# Designing a minibinder against an archaeal rubrerythrin domain

The target was a rubrerythrin diiron-binding domain-containing protein from Archaea.

Target sequence: MTNIENVKDAILTAIQMEKDGYTFYTNAAAQTKSEMGRTIFESLAADEQKHLDVFQKMFEERVGQSEWNDLVKSSKKYANIPVFPTDLKDAPGMDPDSTEIDALRMAMDSEKEAIDYYNSIKENLEDDELKNVISEIIEQEKNHYSLLENEFNHINSTGYWFEFDYLGGHGGQYF

Starting binder sequence: NETPAQRTHREHLKLFLATAAKGFVKAVERYRASEGDGDEERAKLLKQIENIAAYMLFLWEQIQQ

In silico complex, binder last:
Amino acid sequence: MTNIENVKDAILTAIQMEKDGYTFYTNAAAQTKSEMGRTIFESLAADEQKHLDVFQKMFEERVGQSEWNDLVKSSKKYANIPVFPTDLKDAPGMDPDSTEIDALRMAMDSEKEAIDYYNSIKENLEDDELKNVISEIIEQEKNHYSLLENEFNHINSTGYWFEFDYLGGHGGQYF
Amino acid sequence: NETPAQRTHREHLKLFLATAAKGFVKAVERYRASEGDGDEERAKLLKQIENIAAYMLFLWEQIQQ
């Protein structure tokens, strides 16, 4: 595969992974009852959208609008990598009482796998602009993991889910 | 000297701290409104206030790094 084709494949795979991440976080934000959980997931969804925008621009710059349009029509899937689940209801163990904890766990695993993927493709690229963009995104994904881990550990240590909008007299379940 | 990733991270922490602060105020208001409730319920509300305050302090420390 030529260096140009490797770059196109890497960008297309990144676009799909970022789309899946955006969908995951948007769905998680919509399903959590907690204002803190919603804020975290919405913030991470916004970051994934920015990453998607950057990769789409980089692809269009390298191939032009015509080739992008042809590729979209073909409905090609690159690297069948289910890094982010595309629907929370398809995830094992999801239920209304533990939705935020399950989403946090799934998100942490997905961010770690995304970091590993981005590192692996970066090492095989010679496109300096793409490598720099991927390096910046890797650092953001590491920060995503840290933010998710902070919330996950807080919930597990306290048994409270930060249900700030619910006035039922309790913060969650004890474990 | 701060990278774009570091700037984004710090802004997220600031937003999360602001969100926790709103939750702290709501928890205090709920506690004040619970005067007629039982001792166990009021103790749970106080614990919630303590937990939010601890998380706010943790977020503040992260922002300073």

Every structure and every effect on binding described here was predicted by computer, not measured.

## Step 1: F16Y/Y55K

The binder mutations F16Y/Y55K left predicted affinity about the same. In the binder's first helix, F16 had packed against the target's M36, T39, I40, S43 and L147. Tyrosine filled much the same space, and its hydroxyl allowed a hydrogen bond to S43. In the second helix, Y55 had rested on the target's N150 and H154 and hydrogen-bonded to E151, whereas lysine formed a salt bridge with E151 and touched F162. The two mutations may each have been neutral or may have offset one another. Neither was kept.

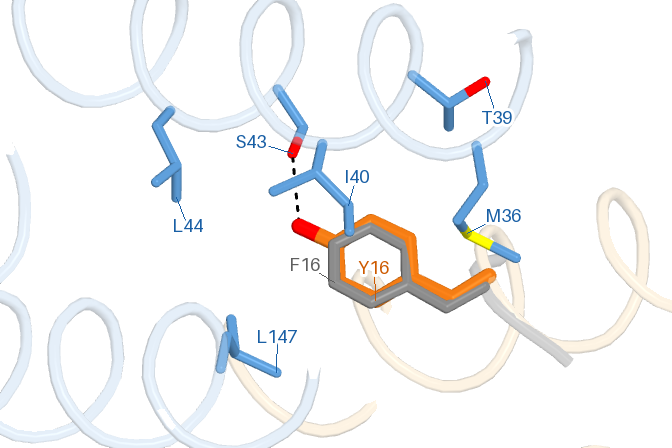
F16Y beside the target's M36, T39, I40, S43 and L147, with the old side chain in gray, the new one in orange and target residues in blue. Each close-up shows one of several predicted models, with close polar atoms joined by dashes; the text follows the consensus of the predictions, so the two can differ.

## Step 2: K22P/I52M

With K22P/I52M, predicted affinity decreased sharply, and the starting design stayed in place. The binder's K22 lost its salt bridge to the target's E35, as did K26 one turn along the first helix. Position 52, in the second helix, had no lasting contact before or after. Proline removes the charge and tends to disrupt a helix, making it the likelier cause, though it was not tested alone.

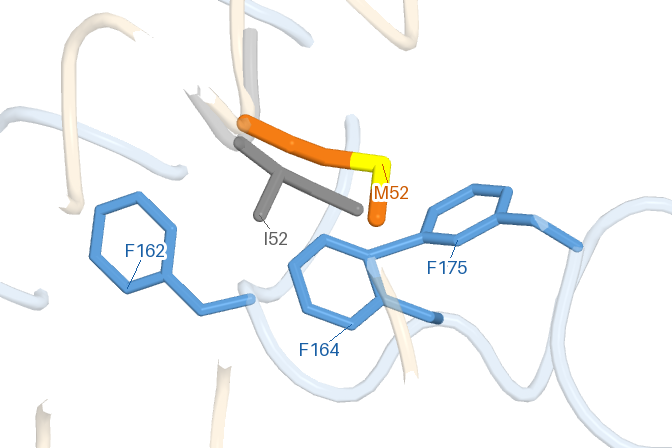
I52M with the target's F162, F164 and F175.

## Step 3: N51S

N51S increased predicted affinity. In the binder's second helix, asparagine had leaned on the target's T158, while the smaller serine only grazed H154 and S157. The binder shifted, and its Y55 gained a contact with the target's M36. The benefit may therefore have come from letting the helix settle differently, more than from any contact of serine itself. This became the best design so far.

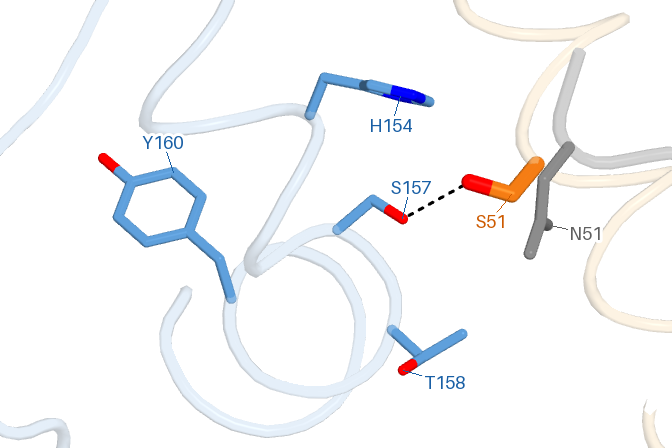
N51S near the target's H154, S157 and T158.

## Step 4: L15E/Y55S

L15E/Y55S brought a large decrease in predicted affinity and was discarded. Glutamate at binder position 15 kept leucine's contact with the target's T39 and added a hydrogen bond to S43. Serine at 55 touched only H154, giving up tyrosine's packing on the target's M36 and N150 and its hydrogen bonds to E151. The binder moved, and its A5 lost a backbone hydrogen bond to the target's N143. Losing the tyrosine plausibly hurt, but a new negative charge near this acidic target could also have contributed.

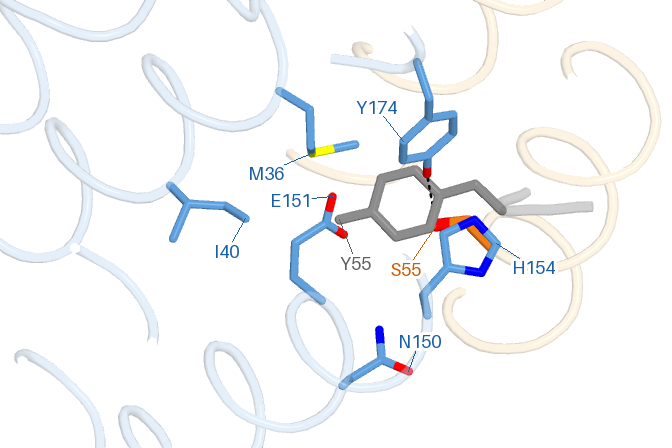
Y55S with the target's M36, N150, E151 and H154.

## Step 5: K44R

K44R made no real difference to predicted affinity. Lysine, in the binder's second helix, had no stable partner, and arginine merely brushed the target's F162 and D165. The binder's Y55 slipped off the target's M36 without evident cost. The swap conserved charge at the edge of the interface, and it was not kept.

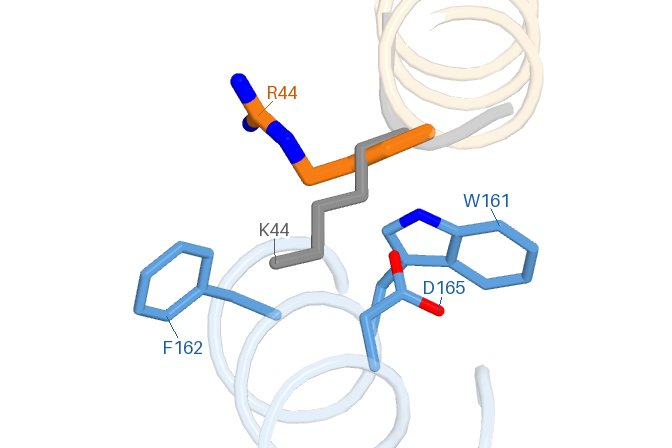
K44R near the target's F162 and D165, with the old binder overlaid on the new pose.

## Step 6: H9F

Predicted affinity decreased with H9F, so histidine stayed. Both rings packed from the binder's first helix onto the target's N143 and L147, but with phenylalanine the binder shifted. Its A5 lost a backbone hydrogen bond to the target's E136, and its Y55 lost contact with N150 and a hydrogen bond to the E151 backbone. New contacts elsewhere, including a hydrogen bond from the binder's S51 to the target's H154, did not compensate. The smaller, polar histidine may fit better beside N143.

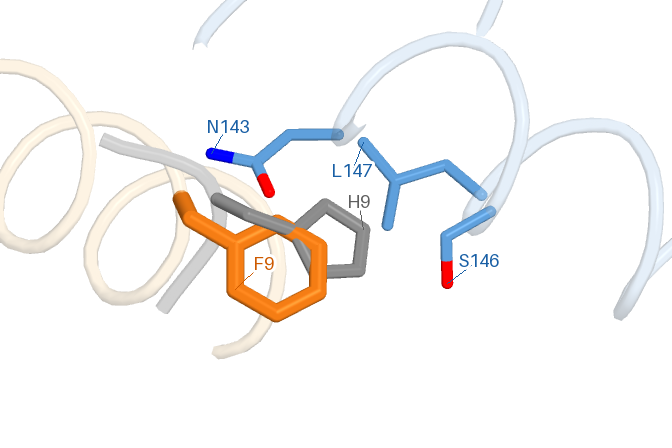
H9F against the target's N143, S146 and L147.

## Step 7: I52V

I52V decreased predicted affinity and was dropped. The binder's isoleucine had only skimmed the target's H154, and valine packed on F164 instead. In the shifted pose, the binder's Q48 reached the target's Y160 and its S51 hydrogen-bonded to H154, but its Y55 again lost N150 and the E151 backbone. The contacts do not explain why so small a change moved the binder.

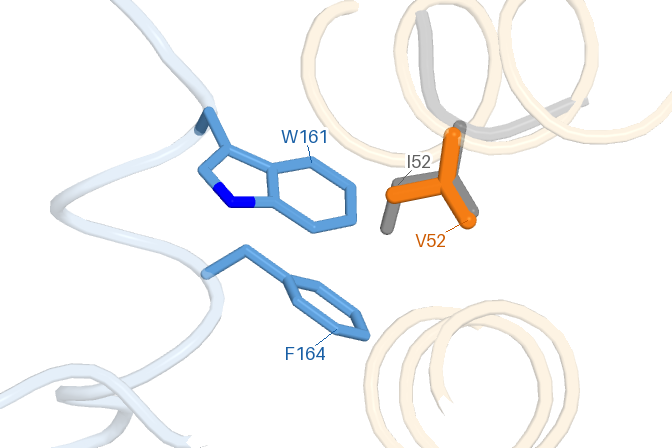
I52V near the target's W161 and F164, with the old binder overlaid on the new pose.

## Step 8: L13K

L13K lowered predicted affinity, and leucine was retained. In the binder's first helix, L13 had packed on the target's L147, which lysine hardly reached. A flexible, charged side chain is probably a poor partner for that hydrophobic spot. As the binder shifted, its T19 gained the target's T39 and its Q62 hydrogen-bonded to N150, while its Y55 let go of N150 and the E151 backbone.

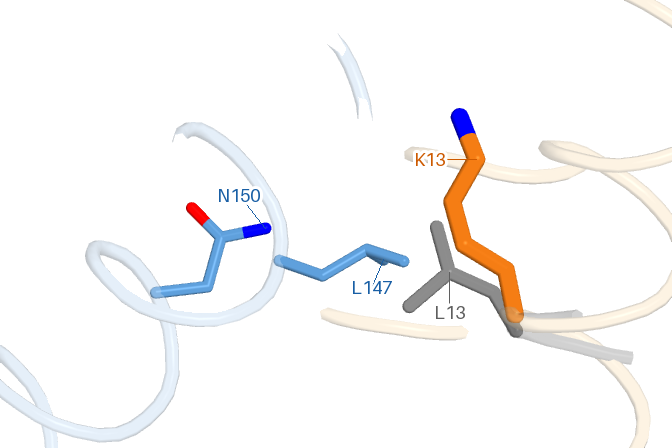
L13K beside the target's L147 and N150.

## Step 9: T19Q

After T19Q, predicted affinity decreased steeply, and the mutation was rejected. Threonine, in the binder's first helix, had sat on the target's E35 and M36. Glutamine kept both, reached T39 and hydrogen-bonded to E35. However, the pose changed, the binder's K22 lost its salt bridge to E35, and its Y55 lost the target's N150 and E151 backbone. The longer polar side chain may have crowded a site suited to something compact.

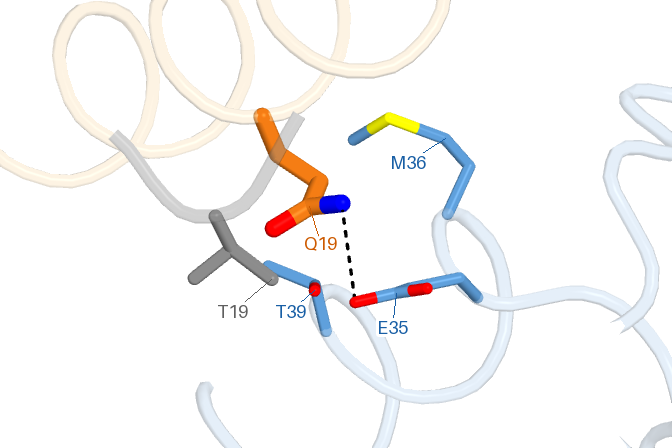
T19Q against the target's E35, M36 and T39.

## Step 10: A20Q/K22R

Predicted affinity held roughly steady with A20Q/K22R. Glutamine at binder position 20 packed on the target's M36, which alanine had scarcely touched. Arginine at 22 preserved the salt bridge with the target's E35, suggesting that either positive residue can serve there. With no gain, the pair was not carried forward.

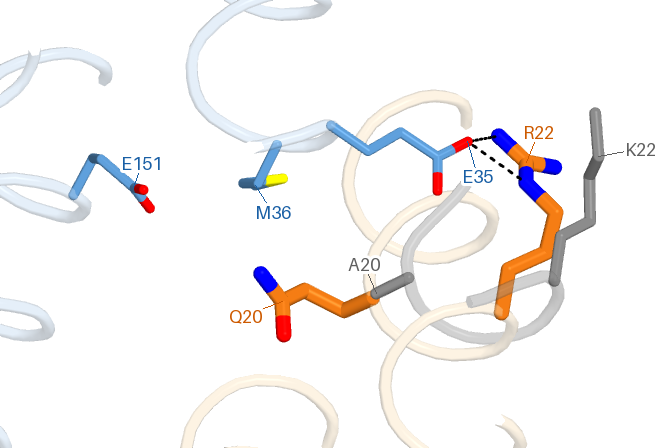
A20Q and K22R with the target's E35, M36 and E151.

## Step 11: A5S/H12R

A5S/H12R caused a large decrease in predicted affinity and was set aside. In the binder's first helix, A5 had touched the target's E139 and made backbone hydrogen bonds to E136 and N143. H12 had packed on the target's S43, D47 and L147 and hydrogen-bonded to D47. The mutant could not be placed reliably, so its contacts are unknown. Arginine might seem a natural partner for D47, but its length and shape may not suit the site. The effect of serine could not be separated out.

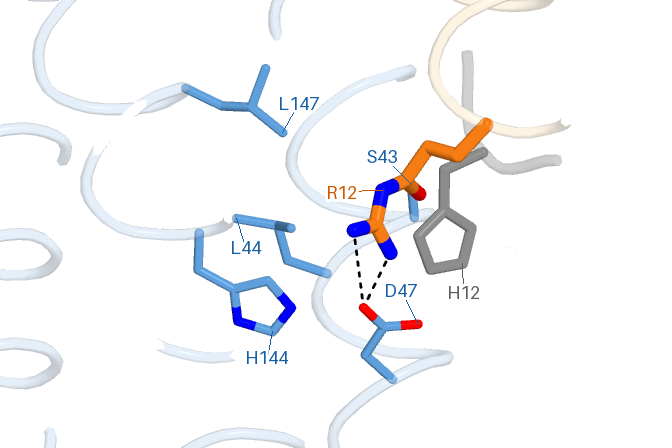
H12R with the target's S43, D47 and L147.

## Step 12: L13K/S51N

Combining L13K with S51N decreased predicted affinity, and neither was kept. The binder's K13 again made only slight contact with the target's L147, and the restored N51 returned to T158. The binder shifted, gaining contacts with the target's T39 and F164, but its F16 lost M36 and its Y55 lost N150 and the E151 backbone. The result agreed with steps 3 and 8, which had favored serine at 51 and leucine at 13.

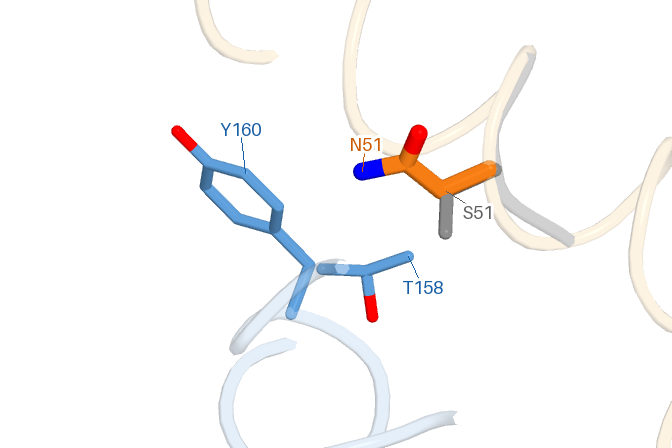
S51N near the target's T158 and Y160, with the old binder overlaid on the new pose.

## Step 13: H12A

H12A decreased predicted affinity dramatically, so histidine remained. Alanine has neither the ring that had packed on the target's S43, D47 and L147 nor a side chain able to hydrogen-bond to D47. As in step 11, no trustworthy binding arrangement emerged. This time position 12 changed alone, which points to the binder's H12 as an anchor.

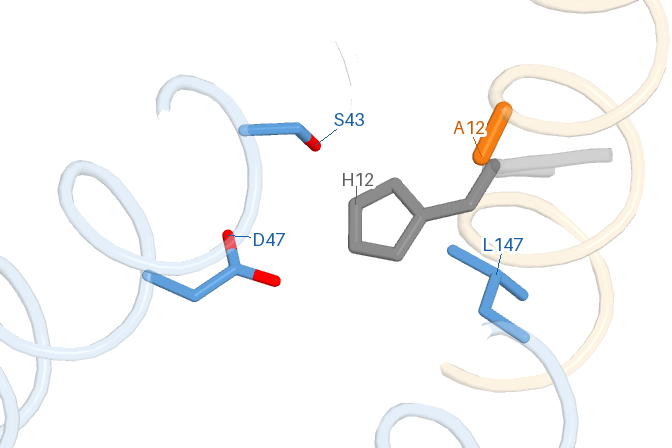
H12A with the target's S43, D47 and L147.

## Step 14: K22Y

With K22Y, predicted affinity decreased, and the mutation was dropped. Tyrosine found no lasting partner, and the salt bridges from binder positions 22 and 26 to the target's E35 both disappeared. The binder also shifted, taking its Y55 off the target's M36. Together with the proline and arginine variants, this suggests a preference for positive charge at 22.

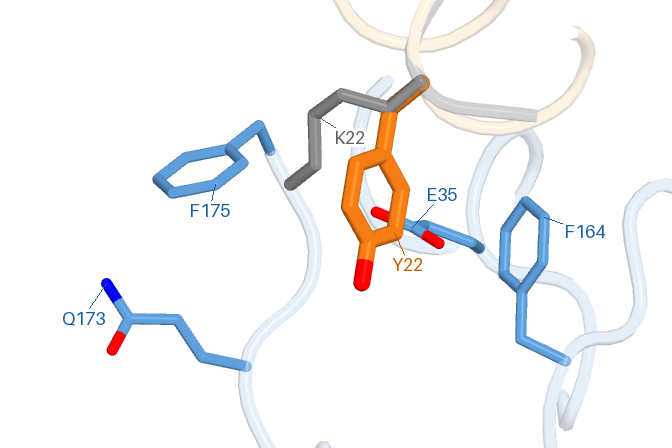
K22Y with the target's E35, F164 and F175, with the old binder overlaid on the new pose.

## Step 15: P4N/Y55F

P4N/Y55F produced a large decrease in predicted affinity and was not adopted. Near the start of the binder's first helix, asparagine kept proline's contact with the target's E136 and added a hydrogen bond to it. Phenylalanine at 55 still packed on the target's M36 and H154, but lost N150 and, lacking a hydroxyl, the hydrogen bonds to E151. The shifted binder picked up the target's T158 and Y160. A polar link to E151 may matter, since lysine had supplied one in step 1 and serine had not in step 4, but each of these variants carried a second mutation.

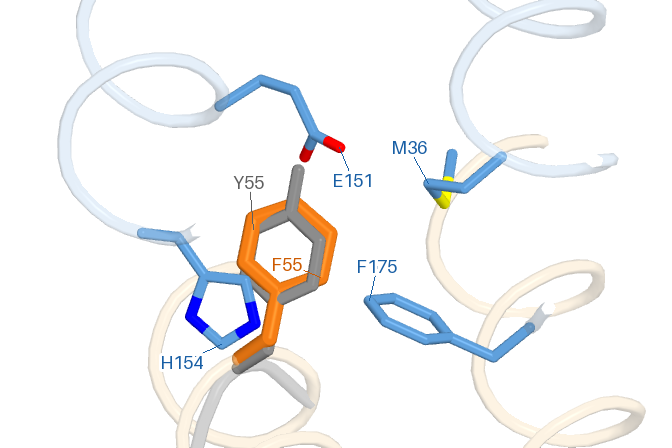
Y55F with the target's M36, E151 and H154, with the old binder overlaid on the new pose.

## Step 16: A5K

Predicted affinity decreased sharply with A5K, and alanine stayed. Lysine touched the target's E136 but formed no salt bridge, and the backbone hydrogen bonds to E136 and N143 were lost along with the E139 contact. The binder moved, its F16 leaving the target's S43 and its Y55 leaving N150 and the E151 backbone. Despite the acidic surroundings, this end of the helix seems to need alanine's close fit more than a positive charge.

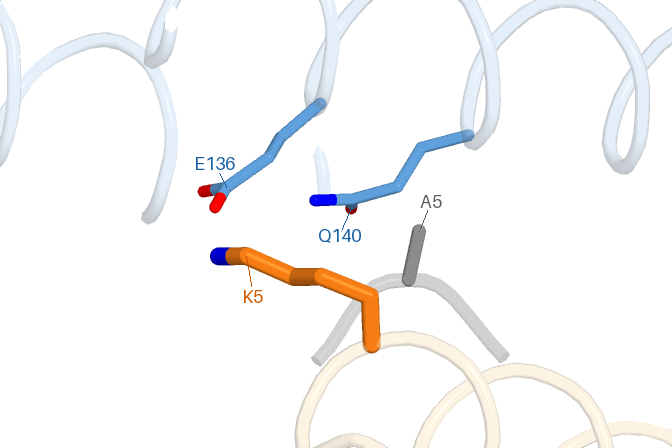
A5K near the target's E136 and Q140, with the old binder overlaid on the new pose.

## Step 17: I52S

I52S left predicted affinity essentially unchanged and was not kept. Serine gave up isoleucine's faint contact with the target's H154, so binder position 52 apparently needs no hydrophobic contact, and the loss with valine remains puzzling. The binder's K22 also lost its salt bridge to the target's E35, a sign that this bridge is not indispensable.

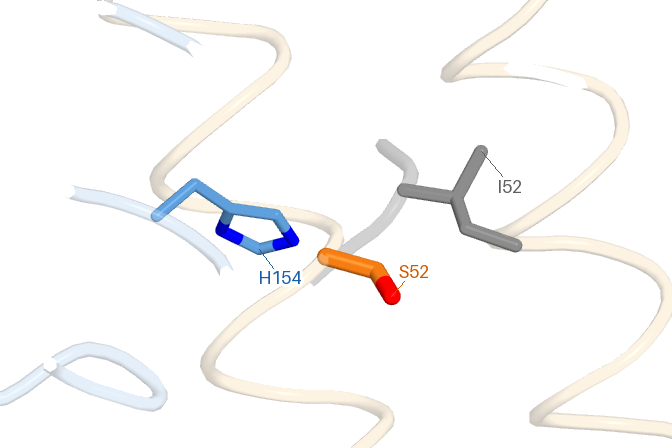
I52S beside the target's H154.

## Step 18: T19V/F58L

T19V/F58L increased predicted affinity, and both mutations were kept. Valine, similar in shape to threonine but nonpolar, held on to the target's E35 and M36 and added T39. In the binder's second helix, leucine packed on the target's N150 as phenylalanine had. The binder's S51 and Q62 gained hydrogen bonds to the target's H154 and N150, respectively, while its A5 lost the bond to N143 and its K26 the bridge to E35. Both new bonds had also appeared in poorer designs, but here the binder's Y55 kept its contacts. Better packing at 19 or a better fit at 58 could explain the gain, as neither mutation was tested alone.

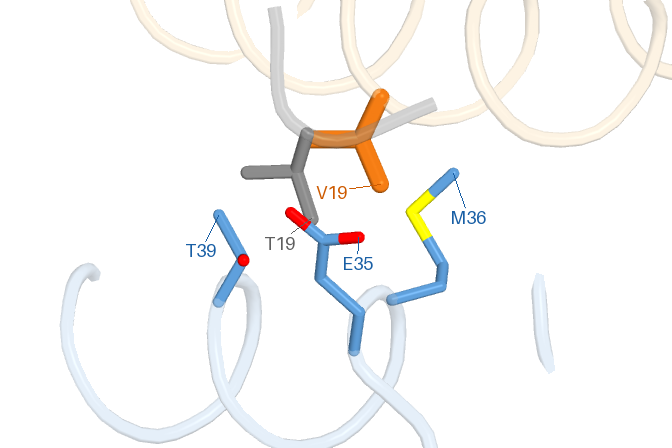
T19V against the target's E35, M36 and T39.

## The final design

The best design overall carried T19V/N51S/F58L. Its predicted affinity was far higher than that of the starting binder, and its interface was modelled with confidence.

Final binder sequence: NETPAQRTHREHLKLFLAVAAKGFVKAVERYRASEGDGDEERAKLLKQIESIAAYMLLLWEQIQQ

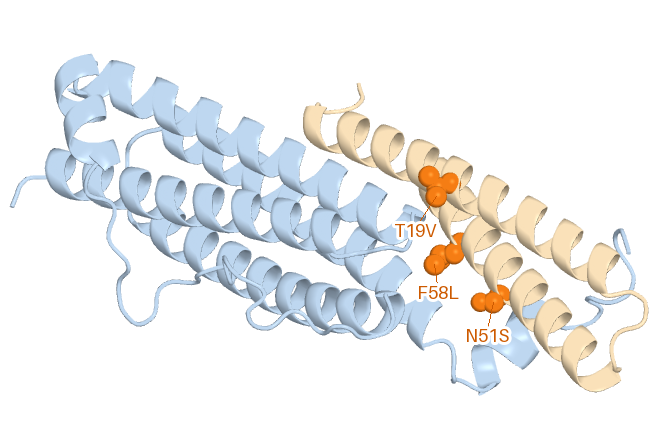
The final complex, with the target in pale blue, the binder in pale orange and the side chains that differ from the start as orange spheres.

## What this target wants from a binder

On the binder's first helix, the predictions favor histidine at 12, packed among the target's S43, D47 and L147 and hydrogen-bonded to D47. Around it they favor alanine at 5, histidine at 9 and leucine at 13 against the target's L147. An aromatic ring at 16 covered the target's M36, T39, I40 and L147, with the binder's L15 alongside on T39. Position 19 appears to suit a compact side chain such as valine, and position 22 a lysine or arginine facing the target's E35.

On the second helix, they favor a small serine at 51 near the target's H154, and tyrosine at 55, which both packed on M36, N150 and H154 and hydrogen-bonded to E151. The binder's L58 and Q62 completed the interface at the target's N150, while positions 44 and 52 offered no gains.

The predictions argue against replacing the binder's H12, putting lysine at 5 or 13, using a long polar side chain at 19, or removing the charge at 22. They also give little reason to chase extra contacts at the edges, because designs that gained them while shifting the binder's Y55 away from the target's N150 and E151 backbone consistently had lower predicted affinity.